The target is a DUF1320 domain-containing protein from Pseudomonadaceae: MSYANFEDYRNEFGDDDRPSDDAETRVVRAIERASRLADTYIRSNGITVPLTDPVAIGDVRGPVLDIARYNAWPDTDTENLRKRYEDAIAFFEGIAAGKIHLISNGQVTTGSKLTNIRLFRA

The starting minibinder is: MSFDELFDRAVELQIEVDKMGVDEDKEGWRYALHVISQEMGLAEDGEIDEDDLEDYIEALIEALERAIREARRAA

Backbone model:
Amino acid sequence: MSYANFEDYRNEFGDDDRPSDDAETRVVRAIERASRLADTYIRSNGITVPLTDPVAIGDVRGPVLDIARYNAWPDTDTENLRKRYEDAIAFFEGIAAGKIHLISNGQVTTGSKLTNIRLFRA
Amino acid sequence: MSFDELFDRAVELQIEVDKMGVDEDKEGWRYALHVISQEMGLAEDGEIDEDDLEDYIEALIEALERAIREARRAA
């Protein structure tokens, strides 16, 4: 299960200057791996994976894309990409630790001092 | 064990290390996840030796298991 697709990646980061089927395949695999990593963090807090709530999926999509972008290509280590990756990992660490709450199936209200997880996406 | 299973194990151990408050090398653990994920992609494309990647992931798992054991003994 992947929380994003190639179009989502392209919309977020634009077209790569390597236009080939190999590039799309590399990106799709990176997204799948990033989604699996996300599931491991989410599952460690007792949340059922894969996520099925569209709001929750939407909230993890950005961090998943940031991880995928940084990990897909060996020659793209910029300060901006590294920072987005680190923030994305910190987001999933927050879910695993119970500091960040995902909305699921309309039954979850914010029960923490944090009122909206959108504040932690960047 | 497949690379996916090894990767999942490494992530699980890093989560445990983080929860135990072993924060001294947090950026190092995050960087190791990045390197592994990147190299798994390269191995899938045949660009690197899979044996070298397996050795790297196993070494990381062992280091994380040591970090957890040390943290538990200090508790």

All structures and binding effects described here are computed predictions, not laboratory measurements.

What follows from changing the binder's I to M at position 15 and L to F at position 33? I15, in helix 1, packs against target T40, Y41 and S44; L33, in helix 2, grazes target Y41 and Y85.

The pair is predicted to be very damaging. M15 keeps the same partners, but F33 grazes only Y85, and binder K19 loses target A96. Either new shape may unsettle the fit, and the starting design remains the parent, the best so far.

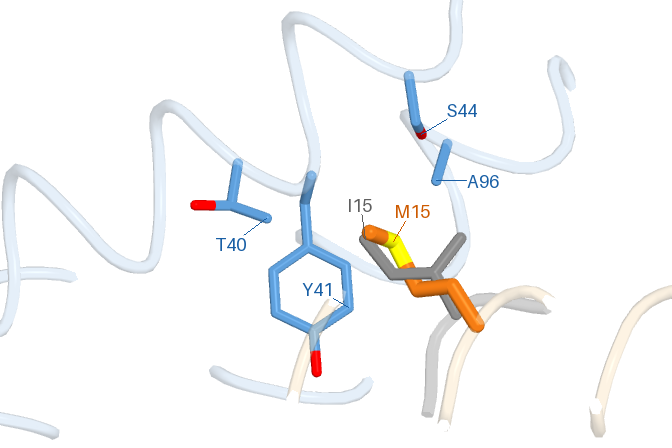
I to M at position 15 (old side chain gray, new orange), with target T40, Y41, S44 and A96 in blue. Here and below, any dashes link polar atoms that lie close in one sampled model; the discussion ignores those that don't recur across predictions.

How does a mutant fare with F to R at position 7, E to T at 12 and Q to M at 38? F7 rests on target R33 and L37, and E12 pairs with target R43. Q38 touches target N71, W73 and P74, hydrogen-bonding to the W73 backbone.

The model finds binding far less likely and cannot place the binder reliably. Putting a positive charge beside target R33 while removing a salt bridge could explain this.

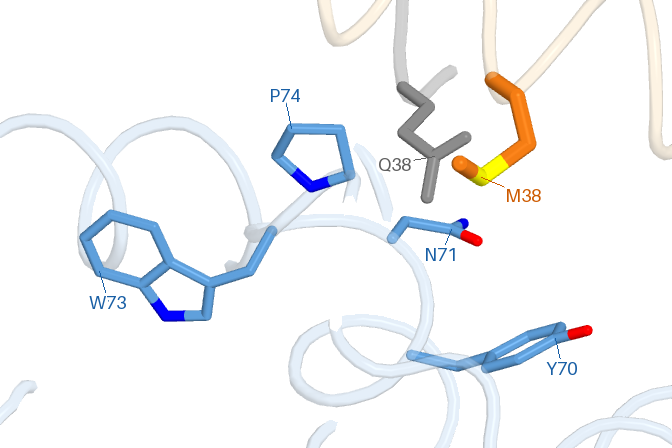
Q to M at position 38, overlaid on the parent's pose, with target Y70, N71, W73 and P74.

Neither binder Q14 nor E39 touches the target consistently. What happens with Q to I at position 14 and E to D at 39?

The predicted effect is positive, and this mutant becomes the parent. I14 brushes target Y41, D39 makes no lasting contact, and binder Q38 gains a hydrogen bond to the target N71 backbone. Other contacts disappear, so the cause is unclear.

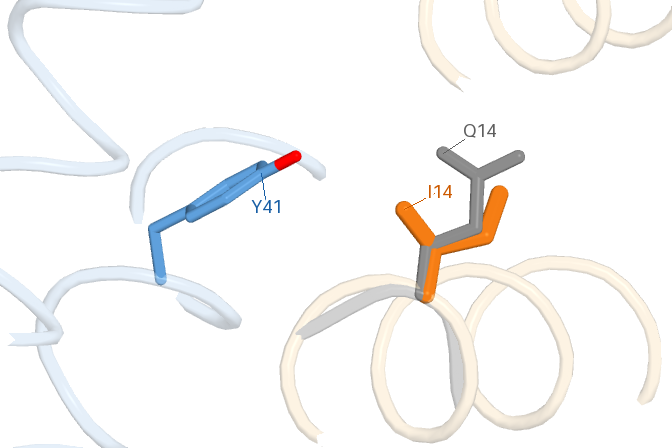
Q to I at position 14, with target Y41.

What about D to T at position 8, D to E at 45 and D to A at 55? D8 forms a salt bridge with target R36, D45 does so with target R26 and R29, and D55, in helix 3, has no steady partner.

These edits are predicted to be advantageous and are carried forward. T8 only skims target R36, T40 and R43, E45 keeps R26, and A55 stays clear. Binder D4 pairs with R36, perhaps making a second acid there unnecessary.

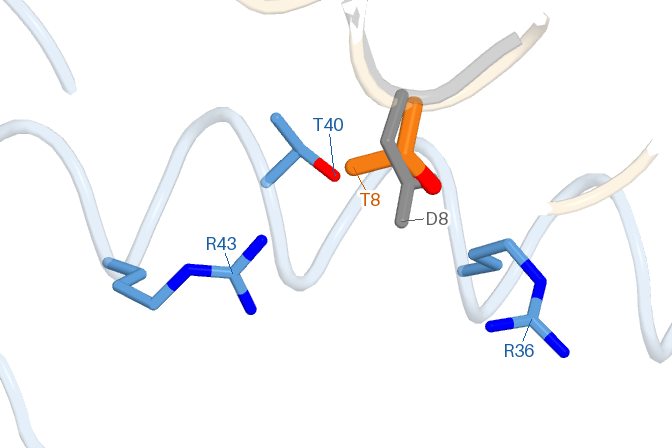
D to T at position 8, with target R36, T40 and R43.

In this parent, F7 packs against target L37, and E12 lightly touches target T40 and R43. What comes of F to M at position 7 with E to P at 12?

The predicted effect is strongly negative. M7 reaches L37 and T40, but P12 has no steady contact, and binder I15 loses T40 and S44. Proline lacks the backbone hydrogen a helix needs, so it probably distorts helix 1.

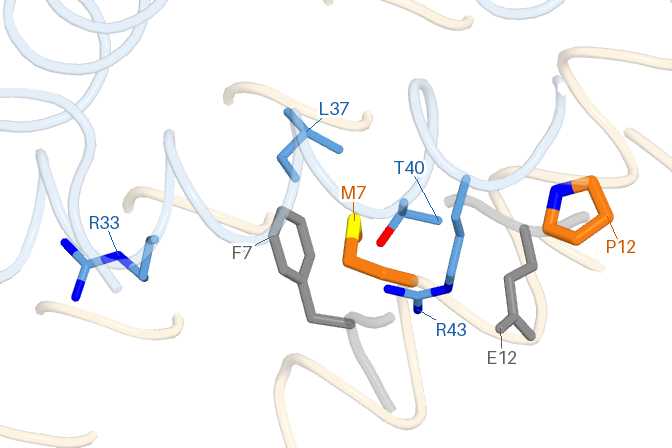
F to M at position 7 and E to P at 12, with target R33, L37, T40 and R43.

How does the binder respond to V to T at position 11 and Q to R at 38? V11 lies against target L37, T40 and Y41. Q38 hydrogen-bonds to the backbone of target N71 and W73 and packs against N71 and P74.

By the model, this mutant is more likely to bind, making it the parent. T11, shaped like valine, keeps all three partners, while R38 retains only P74. Binder F7 and S37 gain contacts with target R33, and binder L33 with target Y41, suggesting better seating overall.

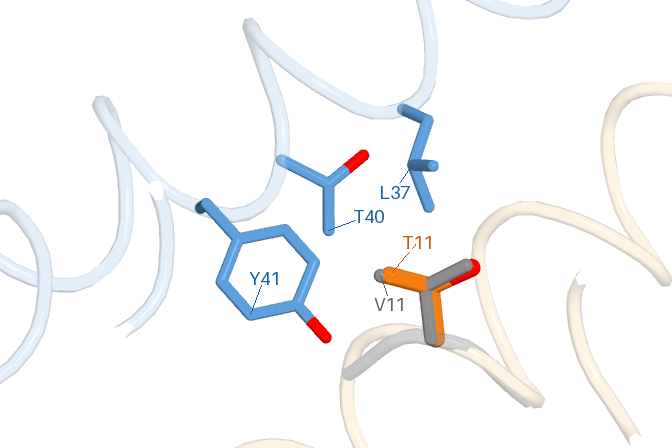
V to T at position 11, with target L37, T40 and Y41.

Binder H34 packs against target Y70 and Y85 and hydrogen-bonds to target N71, while R38 lies on target P74. What do H to F at position 34 and R to A at 38 do?

They are predicted to be highly damaging. F34 touches both tyrosines and P74, and A38 still meets P74, but the hydrogen bonds at 34 are gone. The site may need a ring that is also polar.

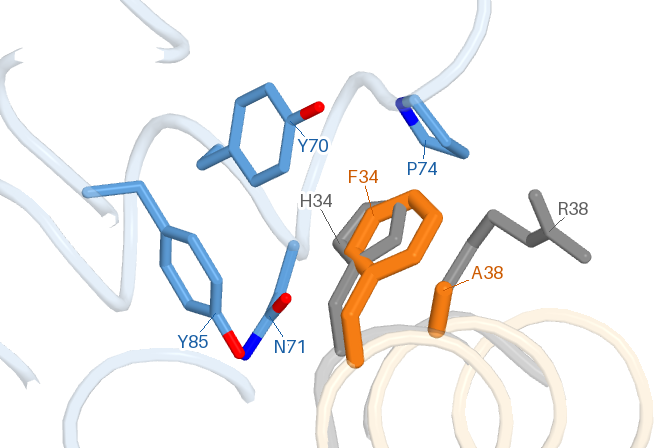
H to F at position 34 and R to A at 38, with target Y70, N71, P74 and Y85.

What is the effect of R to K at position 38, on target P74, together with E to N at 45, which pairs with target R26?

Binding becomes less likely in the model. K38 keeps P74, but neutral N45 hardly reaches R26. The lost salt bridge is a plausible cause, though lysine may contribute.

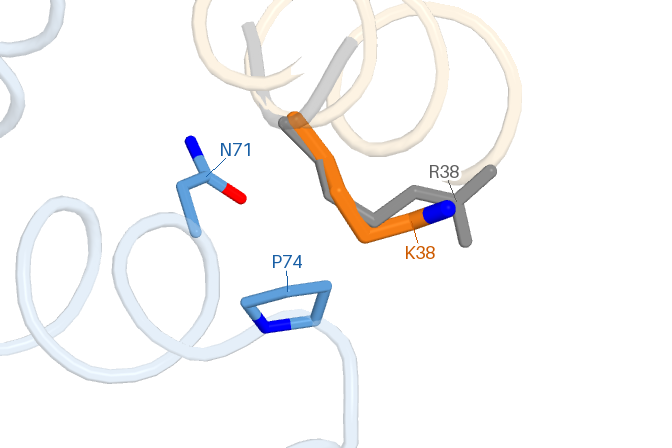
R to K at position 38, with target N71 and P74.

Binder K19 hydrogen-bonds to target S44 and A96, and E44 forms salt bridges with target R29 and R33. How do K to L at position 19 and E to Q at 44 fare?

They are predicted to be tolerated, with no clear gain, so the parent stays. L19 packs against target A97, and Q44 hydrogen-bonds to R33. These replacement contacts may offset the losses.

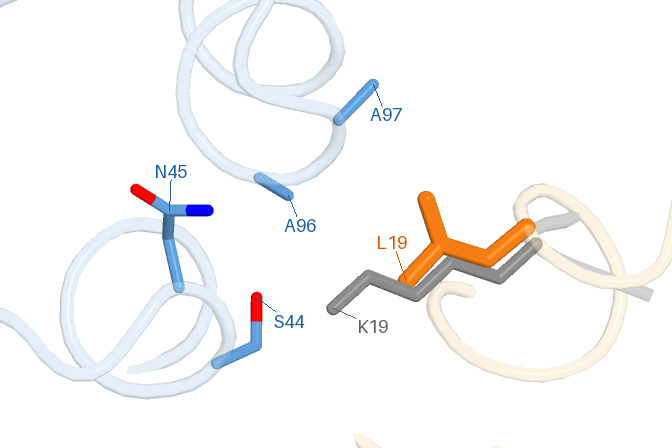
K to L at position 19, with target S44, N45, A96 and A97.

What results from I to L at position 15, against target T40, Y41 and S44, plus R to S at 38, against target P74?

The predicted effect is negative. S38 keeps P74 and hydrogen-bonds to the target N71 backbone, but L15 trades T40 and S44 for target A96. Isoleucine's branching near the backbone may fit this surface better.

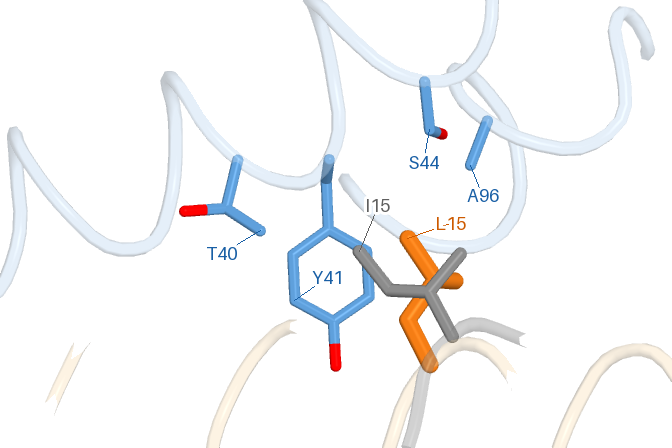
I to L at position 15, with target T40, Y41, S44 and A96.

Binder S37 hydrogen-bonds to target R33 and N71, and E44 pairs with target R29 and R33. What if S goes to G at position 37 and E to D at 44?

This mutant is less likely to bind, by the model. D44 preserves both salt bridges, whereas G37 just grazes N71. The missing hydroxyl and glycine's poor helix-forming tendency are likely reasons.

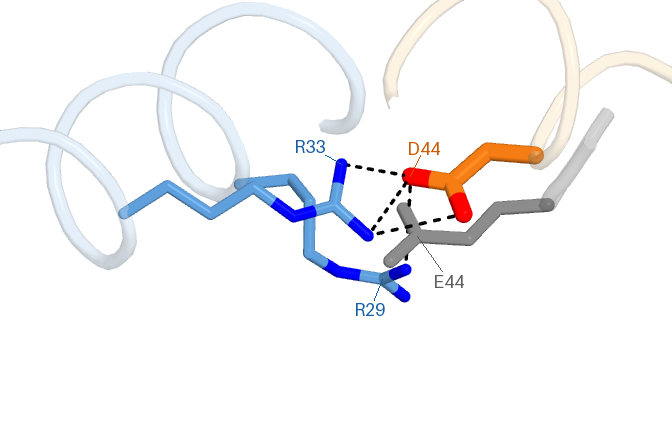
E to D at position 44, with target R29 and R33.

How does helix 2 take H to P at position 34, S to F at 37 and M to L at 40? H34 contacts target Y70, N71 and Y85; S37 bonds to target R33 and N71; M40 rests on that same arginine.

The combination is predicted to be severely damaging, and no dependable binding arrangement emerges. Proline may kink the helix, and phenylalanine may crowd serine's small space.

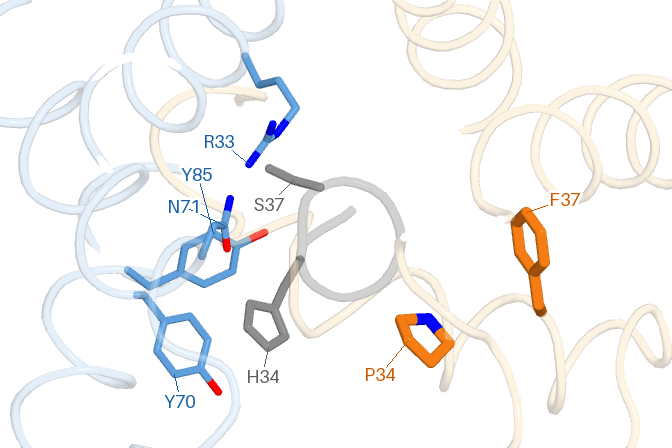
H to P at position 34 and S to F at 37, overlaid on the parent's pose, with target R33, Y70, N71 and Y85.

What happens with E to L at position 27, which skims target E86, and R to H at 38, which packs against target P74?

Predicted binding suffers greatly. L27 has no steady partner, and H38 keeps P74. Binder K26 loses its salt bridge to target E93, and binder R30 its hydrogen bond to target Y85, suggesting that helix 2 shifts.

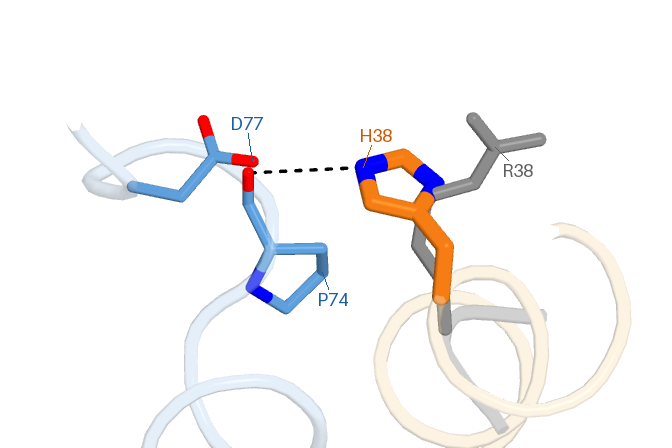
R to H at position 38, with the parent overlaid on the mutant's pose and target P74 and D77 shown.

What do D to E at position 4, R to K at 30 and H to N at 34 achieve? D4 pairs with target R36. R30 pairs with target E86 and E93 and packs against I89, while H34 contacts target Y70, N71 and Y85.

The predicted effect is sharply negative. E4 keeps its salt bridge, but K30 retains only E93 and N34 only Y85. The smaller groups apparently cannot span as many partners.

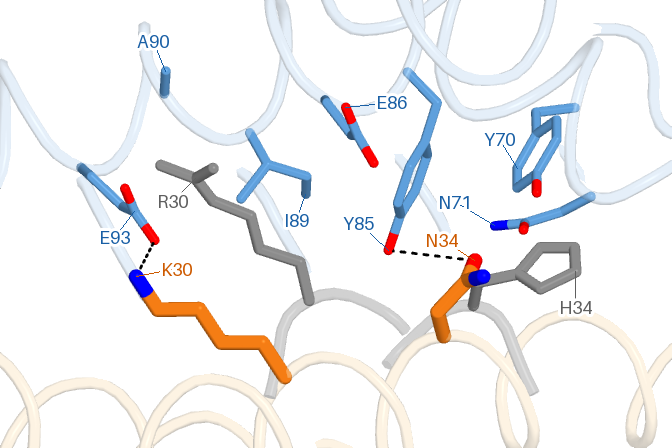
H to N at position 34 and R to K at 30, with target Y70, N71, Y85, E86, I89, A90 and E93.

Binder D4 pairs with target R36, M40 packs against target R33, and E44 pairs with target R29 and R33. What follows from D to M at position 4, M to F at 40 and E to T at 44?

Modelled binding is much less likely, and the binder's placement is uncertain. Removing two acids that face target arginines may be responsible, as may the bulkier F40.

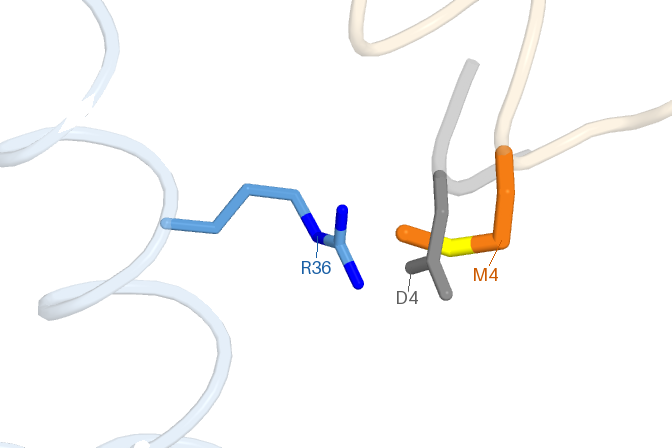
D to M at position 4, overlaid on the parent's pose, with target R36.

What about D to S at position 4, K to R at 26 and L to Y at 33? D4 and K26 form salt bridges with target R36 and E93 respectively, and L33 nestles against target L37 and Y41.

The edits are predicted to be very damaging, leaving no trustworthy model of the complex. Serine gives up a charge pair, and tyrosine may be too large for leucine's place.

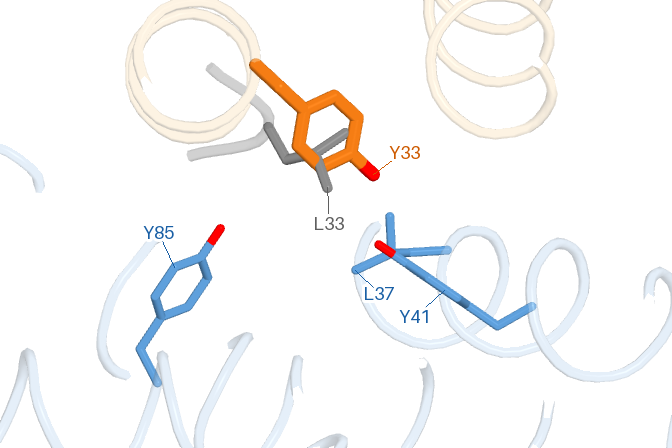
L to Y at position 33, with target L37, Y41 and Y85.

How does a mutant do with K to S at position 19, which bonds to target S44 and A96, and R to E at 38, which lies on target P74?

It is far less likely to bind, by the model, which settles on no reliable position for it. Since leucine is tolerated at 19 in another mutant, serine's short reach or the charge reversal at 38 seems likelier to matter than losing lysine's charge.

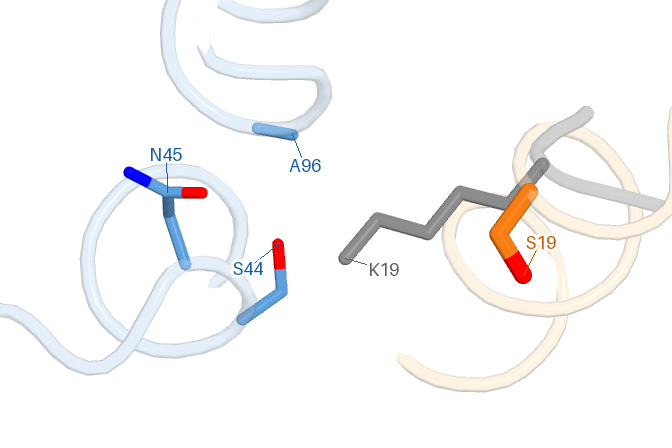
K to S at position 19, overlaid on the parent's pose, with target S44, N45 and A96.

I15 packs against target T40, Y41 and S44, and K26 pairs with target E93. What comes of I to M at position 15 with K to W at 26?

The predicted effect is heavily negative. W26 makes no lasting contact, and although M15 keeps its partners, binder K19 loses target A96. That loss accompanies both M15 mutants, hinting that methionine displaces this end of helix 1.

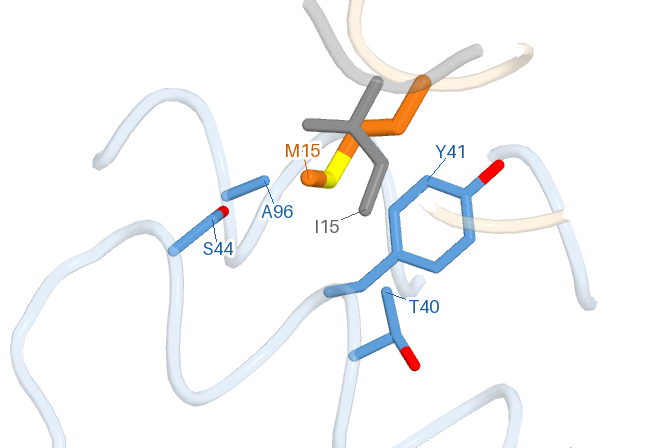
I to M at position 15, with target T40, Y41, S44 and A96.

The best design carries T8, T11, I14, R38, D39, E45 and A55. It is predicted to bind far better than the start, with a confidently modelled interface: MSFDELFTRATELIIEVDKMGVDEDKEGWRYALHVISRDMGLAEEGEIDEDDLEAYIEALIEALERAIREARRAA

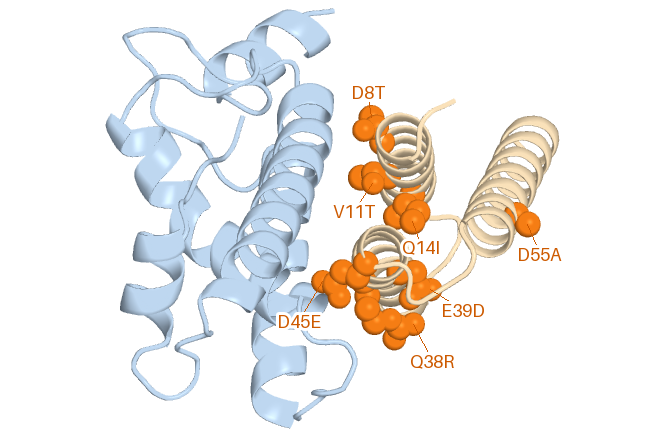
The final complex, target pale blue and binder pale orange, with side chains that differ from the start as orange spheres.

The predictions favor binder F7, T11, I15 and L33 packing over the target patch of L37, T40 and Y41. They favor a polar ring, H34, against target Y70, N71 and Y85, with small, hydrogen-bonding S37 nearby and R38 over target P74. Charges are best matched: binder D4, E12, E44 and E45 face target arginines, while binder K26 and R30 meet the acidic region of target E86 and E93. Positions 19 and 44 allow some substitution.

Because edits come in groups, individual preferences remain inferences. The predictions argue against proline within the contacting helices, glycine at 37, aromatic replacements at 33, 37 or 40, methionine or leucine at 15, and stripping several charge pairs at once.